# Shaping a minibinder against the pyrophosphatase PPA1

An arginine stands out at this site, offering a positive charge from a loop between an acidic stretch of chain and a helix with exposed hydrophobic side chains. It belongs to the target, soluble inorganic pyrophosphatase PPA1 from green plants. The binder is a minibinder of 65 residues. Every structure and binding outcome described here is computed, not measured.

Target sequence: MSNENDDLSPQRRAPRLNERILSSISRRSVAAHPWHDLEIGPEAPSVFNVVIEISKGSKVKYELDKKTGLIKVDRILYSSVVYPQNYGFIPRTLCEDNDPMDVLVLMQEPVLPGCFLRARAIGLMPMIDQGEKDDKIIAVCADDPEYRHYTDIKQLPPHRLAEIRRFFEDYKKNENKDVAVDDFLPPNSAVNAIQYSMDLYAEYILHSLRK

Starting binder sequence: MTREEFIEQLRALEERFDDPELDEIVENLIEYARSLGGDFNDPGDQYIMERILVQLTKEFEEKRR

Here is the predicted structure of the unmutated complex.
Amino acid sequence: MSNENDDLSPQRRAPRLNERILSSISRRSVAAHPWHDLEIGPEAPSVFNVVIEISKGSKVKYELDKKTGLIKVDRILYSSVVYPQNYGFIPRTLCEDNDPMDVLVLMQEPVLPGCFLRARAIGLMPMIDQGEKDDKIIAVCADDPEYRHYTDIKQLPPHRLAEIRRFFEDYKKNENKDVAVDDFLPPNSAVNAIQYSMDLYAEYILHSLRK
Amino acid sequence: MTREEFIEQLRALEERFDDPELDEIVENLIEYARSLGGDFNDPGDQYIMERILVQLTKEFEEKRR
């Protein structure tokens, strides 16, 4: 029985649901999944959306819960280290470890977990985490007036790069886990890595839909 | 490419290959495309859609041999 069509003036009716909500009502009962439902962005792979998982300065390691799409607490970092910049993932990408592509986003301010922003790739940080490739995109926030003009990781002060490298080398050290960070690579390497992760995501969609 | 254009290209593959396995995949992809928000207008999302079409086409061209 529908009561929403009682004789109410247009001003008294509930606002119409947006197209996103209407398209999901019969298909799911949970919130949008930021990995799959957020667009990668009109200028990808050079500029792209990033869903932030972990705020700059956080000792809490949050991560995407792939089942629900929520950002959940994974753990509190063992040592006194904190994330040096905002950290998250690119929607609609997949890496060999079956996670979306990870991005460290340089910008002035911390951003809350679950928000998204526009980022520009400026480099790639090659990384081996417990024997597995776990490269990170290094990017700047495209909408941050202090950072938006950087296009290449070589333009950053060396101490910022050293801080980033030291964090990733050390943040698992008290957990007796090995992490190796190689020399930073230029923006073309990052763009190519993002494109490859888009290819793997396309394969993932095809594979998942075959059942 | 738009959602409608992506769906049209999937339908064209059904006609081109006339393969029941492909037909099932196409119908699942059409449901997937209709479930997503937006209109697939962004060049990055268009790349993913084009990649899906290329990978699917290549697979069924090889299967036909």
């Amino acid at each position: 029985m529908s009561n929403e069509n009682d004789d109410l003036s247009p001003q008294r009716r509930a606002p119409r649901l947006n197209e996103r909500i209407l398209s999901s009502i019969s298909r799911r009962s949970v919130a949008a999944h930021p990995w799959h439902d957020l667009e990668i962005g009109p200028e990808a792979p050079s500029v792209f959306n990033v869903v932030i998982e972990i705020s700059k300065g956080s000792k809490v390691k949050y991560e995407l819960d792939k089942k629900t799409g929520l950002i959940k607490v994974d753990r509190i970092l063992y040592s006194s280290v904190v994330y040096p910049q905002n950290y998250g993932f690119i929607p609609r990408t997949l890496c060999e470890d079956n996670d979306p592509m990870d991005v460290l986003v340089l910008m002035q301010e911390p951003v809350l977990p679950g928000c998204f922003l526009r980022a520009r790739a400026i480099g790639l940080m090659p990384m081996i985490d417990q024997g597995e490739k776990d490269d990170k995109i290094i990017a700047v926030c495209a909408d941050d007036p202090e950072y938006r003009h950087y296009t290449d990781i070589k333009q950053l002060p060396p101490h910022r790069l050293a801080e980033i490298r030291r964090f990733f080398e050390d943040y698992k050290k008290n957990e007796n886990k090995d992490v190796a960070v190689d020399d930073f690579l230029p923006p073309n390497s990052a763009v190519n890595a993002i494109q490859y992760s888009m290819d793997l995501y396309a394969e993932y969609i095809l594979h998942s839909l075959r059942k | 490419m738009t959602r409608e254009e992506f769906i049209e290209q999937l339908r064209a593959l059904e006609e081109r290959f006339d393969d029941p396995e492909l037909d099932e995949i196409v119908e699942n992809l059409i449901e997937y495309a209709r479930s997503l928000g937006g209109d697939f207008n962004d060049p990055g999302d268009q790349y993913i859609m084009e990649r899906i079409l290329v990978q699917l086409t290549k697979e069924f061209e090889e299967k036909r041999r």

The binder's third helix lies along the target's C-terminal helix, with binder D45 reaching target R92 at one end and binder E59 pairing with target R210 at the other. The binder's second helix gathers around target L209. Each design applies its swaps to the current lead, the best sequence so far, which at first is the starting binder.

## The third helix and the loop before it

What happens when the binder takes on two acids, S35D and I48E?

Prediction: Computed binding goes down, and no reliable pose emerges. Binder S35 only grazes target R27, whereas binder I48 nestles among target R92, M198, Y201 and A202. Burying a charge in that largely hydrophobic patch is a plausible cost, though the swaps are not tested separately.

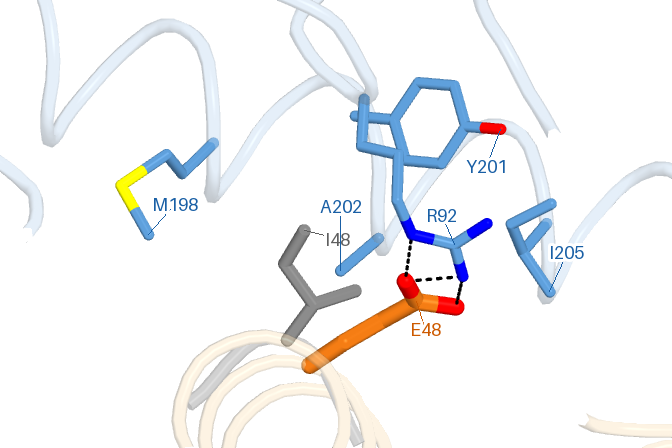
Binder I48E, with the old side chain in gray, the new one in orange and target R92, M198, Y201, A202 and I205 in blue. Dashes in these pictures mark polar contacts in a single prediction; the text goes by what most predictions agree on, which may be fewer bonds.

How does the binder fare with D45N and I52L?

Prediction: The pair is predicted to weaken binding. Binder D45 forms a salt bridge with target R92, touches E39 and hydrogen-bonds to the I40 backbone; neutral asparagine makes only a hydrogen bond to R92. Leucine at binder position 52 keeps target A202 and I205 and adds L206. The lost charge, the altered branching or both may be responsible.

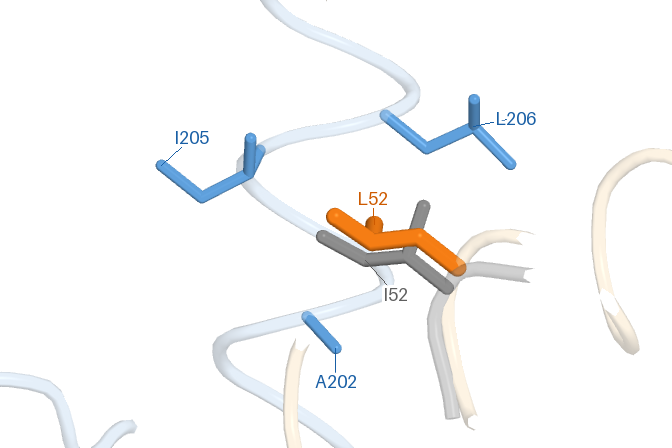
Binder I52L beside target A202, I205 and L206.

What follows from D45E and R51K, which both preserve charge?

Prediction: Predicted affinity holds about level, and the lead is unchanged. Binder E45 still pairs with target R92, but gives up the I40 hydrogen bond and sits near the like charge of target E39. Binder K51 loses the arginine's salt bridge to target D199. These losses do not explain the even result.

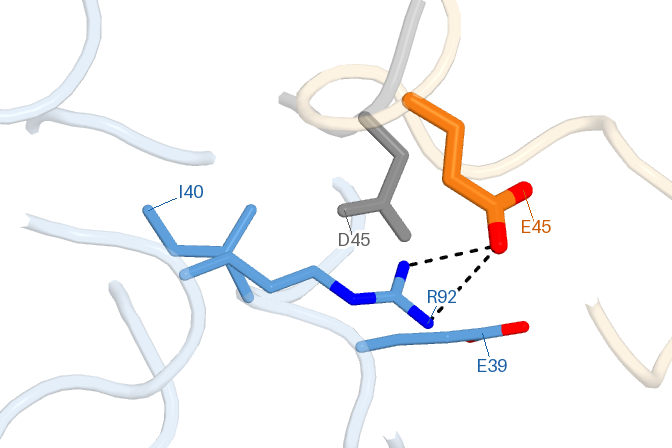
Binder D45E with target E39, I40 and R92.

What do D42V in the binder's loop and L56M in its third helix do?

Prediction: They are predicted to destabilize the complex. Valine removes a negative charge near target E39 and still meets target P42, but no longer G41. Methionine rests against target L206, which the leucine hardly reaches. The contacts offer no clear cause for the decline.

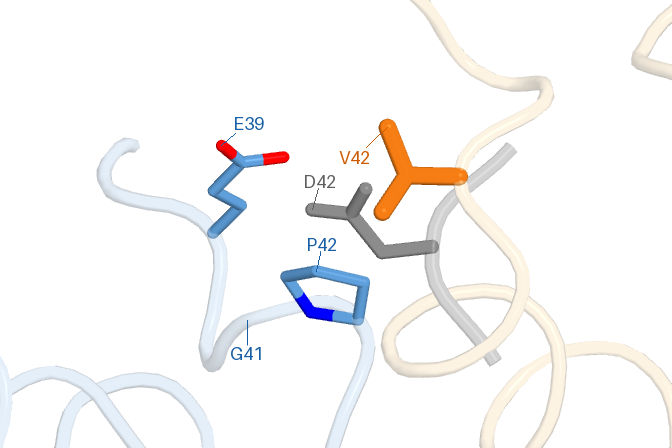
Binder D42V next to target E39, G41 and P42.

How does the complex respond to S35W with I52S?

Prediction: Predicted affinity falls sharply, and the binder cannot be placed with confidence. Binder I52 covers target A202 and I205, a nonpolar surface that a small, polar serine would probably cover poorly. Tryptophan also adds bulk near target R27, so either swap could contribute.

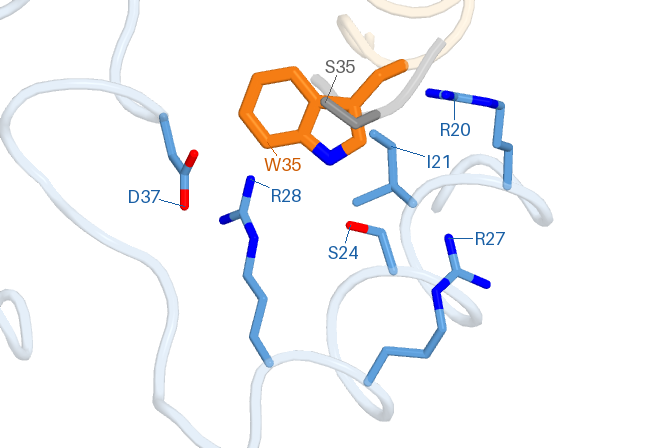
Binder S35W with nearby target residues, including S24, R27 and R28.

What comes of combining E24Y and D45P?

Prediction: Computed binding goes down, with no dependable pose to inspect. Binder E24 has no lasting target contact in the lead, while D45 engages target R92 and I40. Proline cannot supply those polar interactions and restricts the backbone, making it the likelier cause.

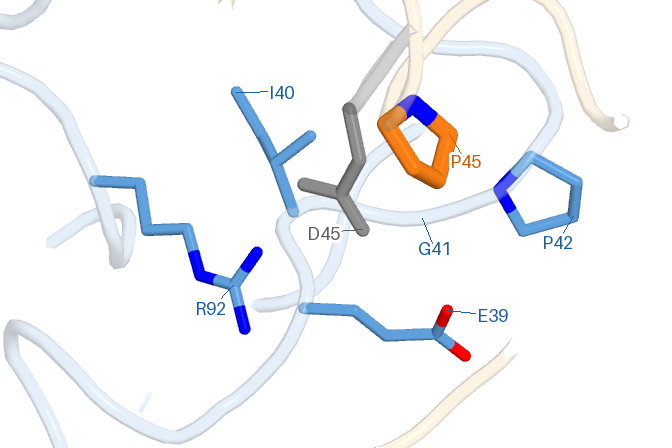
Binder D45P near target R92 and the loop from E39 to P42.

What if two polar residues turn hydrophobic, through D45M and Q55L?

Prediction: This design is predicted to strengthen binding and becomes the current lead. Binder L55 keeps the glutamine's contact with target E203 and also reaches L206, a natural partner for leucine. Binder M45 gives up the aspartate's polar bonds and leans on target R92, while binder D39 takes over the salt bridge despite lying near target E39. Both swaps carry forward, and their shares of the gain are unknown.

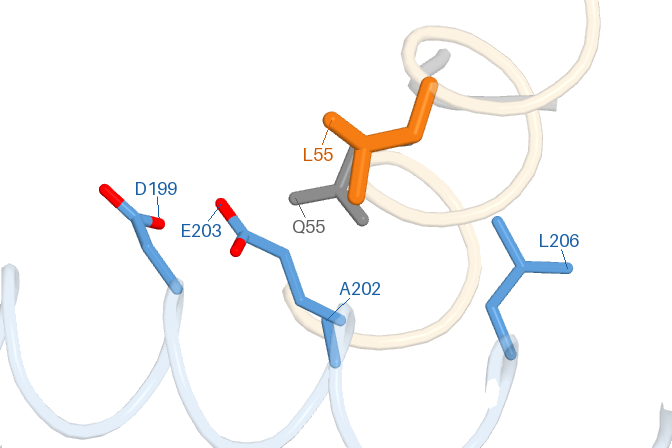
Binder Q55L facing target D199, A202, E203 and L206.

## The target helix and the arginines at either end

With M45 and L55 in place, what is the effect of D42Y and L55R?

Prediction: Computed binding stays about the same, so neither swap is kept. Binder Y42 trades a hydrogen bond to the target G41 backbone for contact with P42, and removes a charge beside target E39. Binder R55 forms a salt bridge with target E203 but leaves L206. Gains and losses may simply cancel.

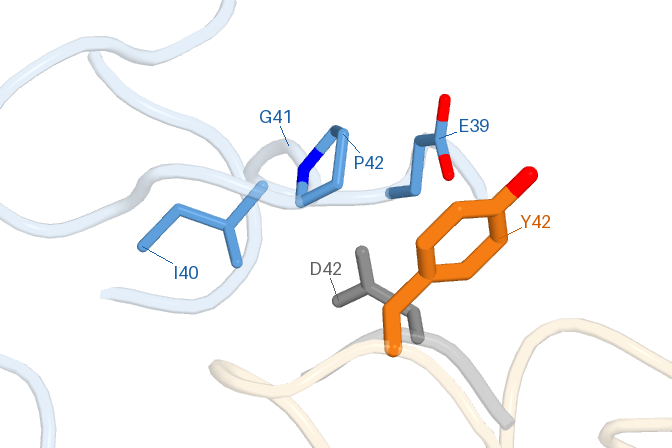
Binder D42Y along target E39, I40, G41 and P42.

Where do I52L and E59Y take the design?

Prediction: Predicted affinity falls. Binder L52 again adds target L206, while binder Y59 replaces the salt bridge to target R210 with a hydrogen bond and packing. Binder N28 and Y32 also lose interactions with target L209. Both designs so far containing L52 fare worse, which suggests that touching more residues need not mean fitting better.

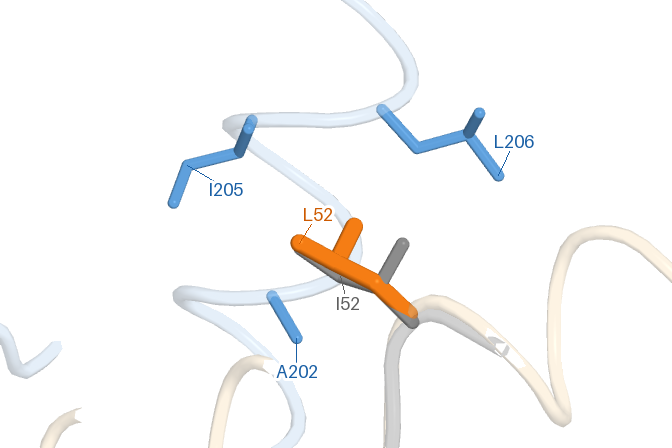
Binder I52L against target A202, I205 and L206.

What do M45F and E59Q do together?

Prediction: They are predicted to destabilize the complex greatly. Phenylalanine lies against target R92 as methionine does, but binder D39 loses its salt bridge there. Binder Q59 offers target R210 only a neutral hydrogen bond. Losing the charge pair at each end of the interface could account for so large a drop.

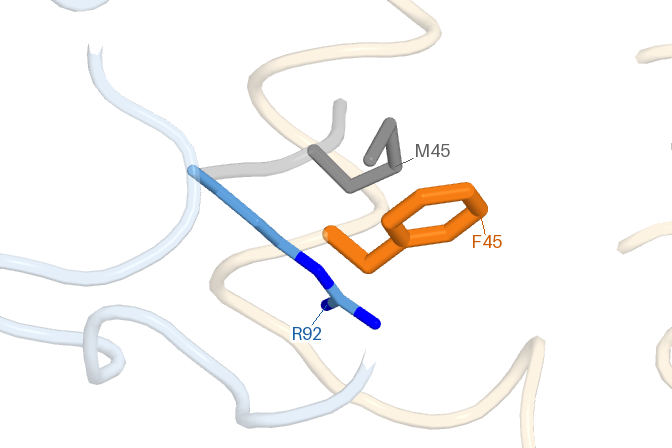
Binder M45F beside target R92.

How do two threonines, N28T and G44T, affect the complex?

Prediction: Computed binding goes down. Binder T28 still touches target L209 but lacks the asparagine's hydrogen bond to its backbone. Where glycine makes scant contact, binder T44 hydrogen-bonds to target E39 and meets I40, and the salt bridge to target R92 passes from binder D39 to D42. Binder L29 also leaves target L209, so a looser hold there may outweigh the new contacts.

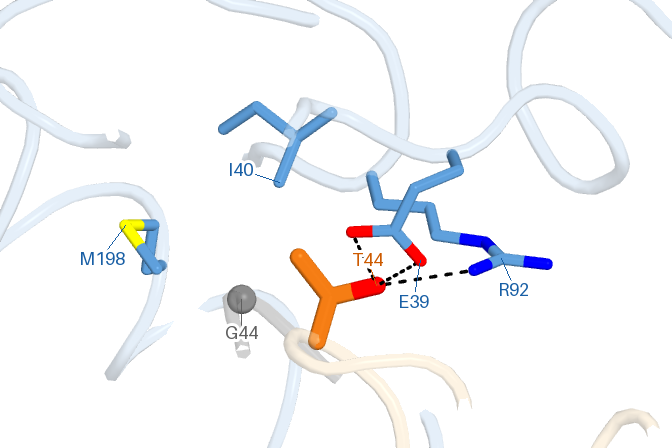
Binder G44T among target E39, I40, R92 and M198.

What results from M45E paired with E59R?

Prediction: Predicted affinity falls steeply. Binder E45 gains a salt bridge to target R92, but binder D39 loses its own. Binder R59 puts a positive charge beside target R210, turning attraction into repulsion, which is probably the larger penalty.

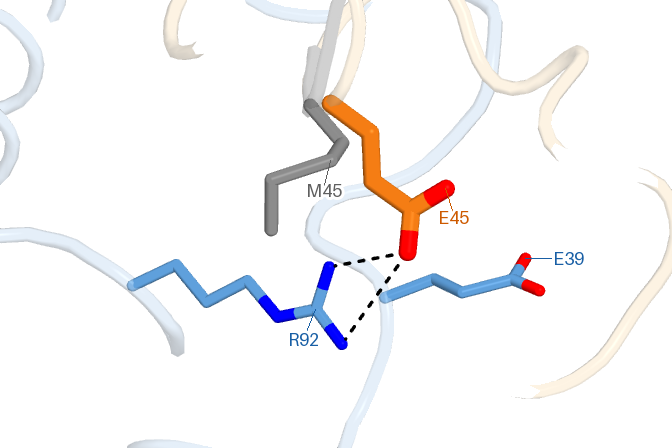
Binder M45E with target E39 and R92.

How does the lead respond to E21Y and M45D?

Prediction: These swaps are predicted to weaken binding. Binder position 21 only brushes target R210 with either side chain. Binder D45 pairs with target R92, and once more the bridge from binder D39 disappears. The aspartate seems to replace an existing charge pair while giving up the methionine's packing.

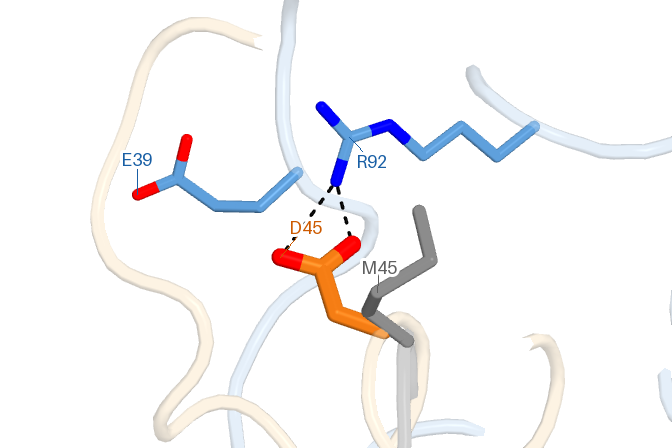
Binder M45D near target E39 and R92.

## The second helix and the loop contacts

What happens with G44I and L55F?

Prediction: Computed binding drops a long way, and the pose becomes uncertain. Binder G44 lies just within reach of target I40, G41 and M198, where a branched side chain may not fit well; the design with threonine there also declines. Phenylalanine could likewise be awkward where binder L55 meets target E203 and L206.

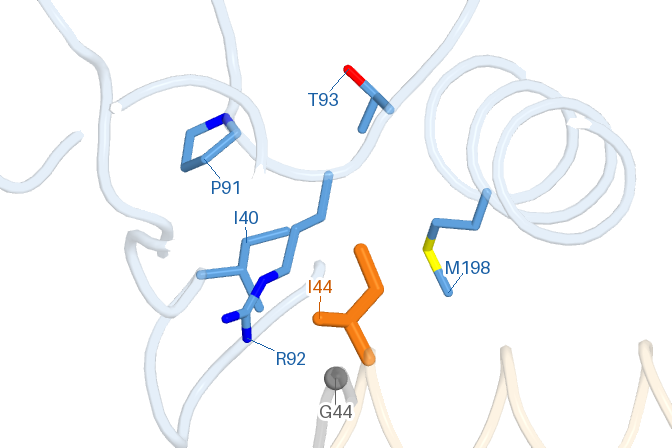
Binder G44I amid target I40, P91, R92, T93 and M198.

What does N28W do alongside D42Y?

Prediction: The combination is predicted to destabilize the complex. Binder W28 contacts target I205 and L209, but the hydrogen bond to the L209 backbone goes, as does binder Y32's contact with that leucine. Binder Y42 stays against target E39 without bonding to G41. As with T28, the missing asparagine bond is a reasonable suspect.

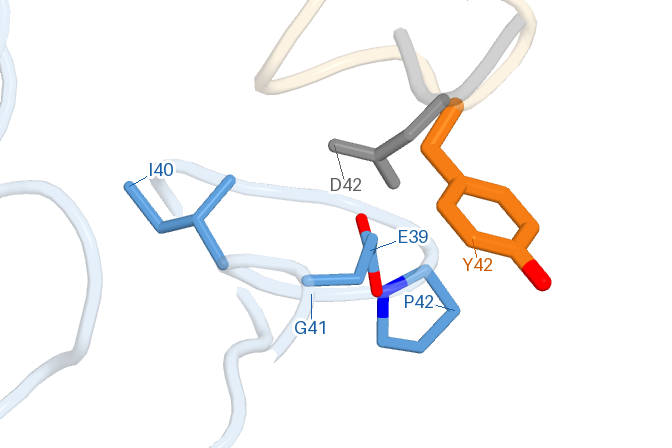
Binder D42Y beside the target loop from E39 to P42.

How do two aromatic swaps, P43W and I52Y, play out?

Prediction: They are predicted to weaken binding severely, leaving no trustworthy pose. In the lead, binder P43 meets target P42, and binder I52 sits over target A202 and I205. A tyrosine may be too large for that space between the helices, and replacing the proline could disturb the start of the binder's third helix.

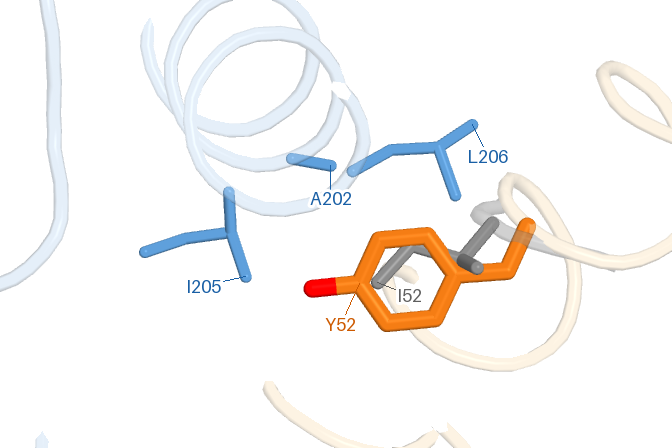
Binder I52Y facing target A202, I205 and L206.

What follows when I25L accompanies D42Y?

Prediction: Predicted affinity rises, and both swaps enter the current lead. Binder I25 touches only target R210, whereas leucine also reaches L206 and L209, extending the hydrophobic contact. Binder Y42 again rests on target E39 with no like charge, and binder R51 adds packing against target D199. The mixed results of designs with Y42 point toward L25, though it is not tested alone.

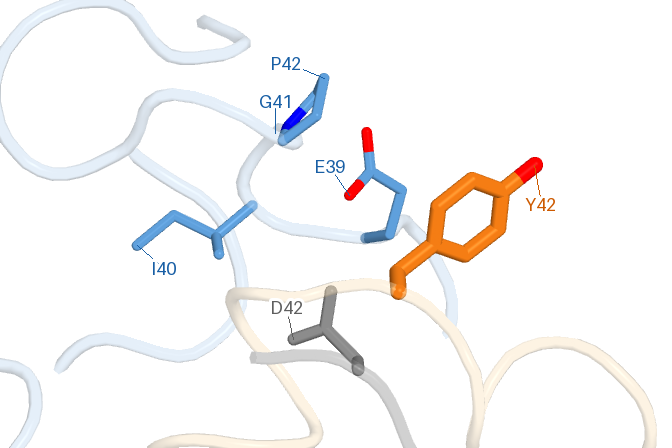
Binder D42Y with target E39, I40, G41 and P42.

With L25 and Y42 in place, what do G38D and M45E do?

Prediction: The pair is predicted to stabilize the complex, and both swaps are kept. Binder position 38 makes no persistent target contact before or after. Binder E45 lies against target R92 as methionine does, and adds a salt bridge to it, contact with E39 and a hydrogen bond to the I40 backbone. This time binder D39 keeps its own bridge, so two acids share the arginine. That may explain the gain, although an indirect effect of binder D38 is also possible.

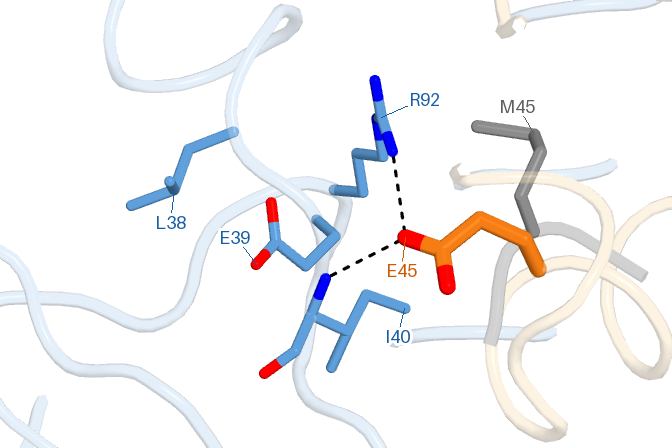
Binder M45E among target L38, E39, I40 and R92.

## The interface as a whole

This last design is the best overall. It differs from the start by I25L, G38D, D42Y, D45E and Q55L, has a confidently modelled interface, and is predicted to bind far better than the starting binder.

Final binder sequence: MTREEFIEQLRALEERFDDPELDELVENLIEYARSLGDDFNYPGEQYIMERILVLLTKEFEEKRR

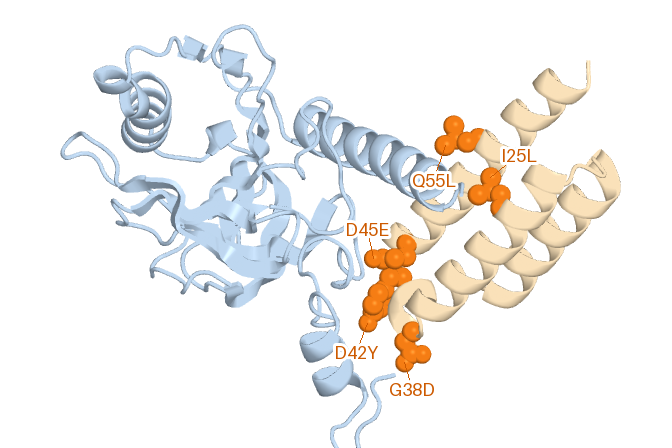
The whole final complex, with the target in pale blue, the binder in pale orange and the side chains that differ from the start as orange spheres.

The predictions favor a hydrophobic middle with a charge pair at each end, although swaps made in pairs leave each position's role an inference. In the middle, they favor aliphatic side chains: binder I48 and I52 over target A202 and I205, binder L55 against target A202 and E203, and binder L25 reaching target L206 and L209. Binder N28 hydrogen-bonds to the target L209 backbone, with binder L29 and Y32 around the same leucine, while binder Y47 and R51 give target D199 polar partners.

At the ends, the predictions favor acids facing the target's arginines: binder E59 for R210, and binder D39 with E45 for R92. Glutamate at position 45 seems to depend on its surroundings, since it also appears in a design that holds level and in one that falls steeply. Tyrosine is accommodated at binder position 42, against target E39 and P42, next to the retained binder P43 and G44.

The predictions argue against a charged or small polar residue in the hydrophobic middle, aromatic bulk at binder positions 52 and 55, and branched side chains at 44. They also disfavor giving up the hydrogen bond from position 28, or facing target R210 with a neutral or positive residue at 59.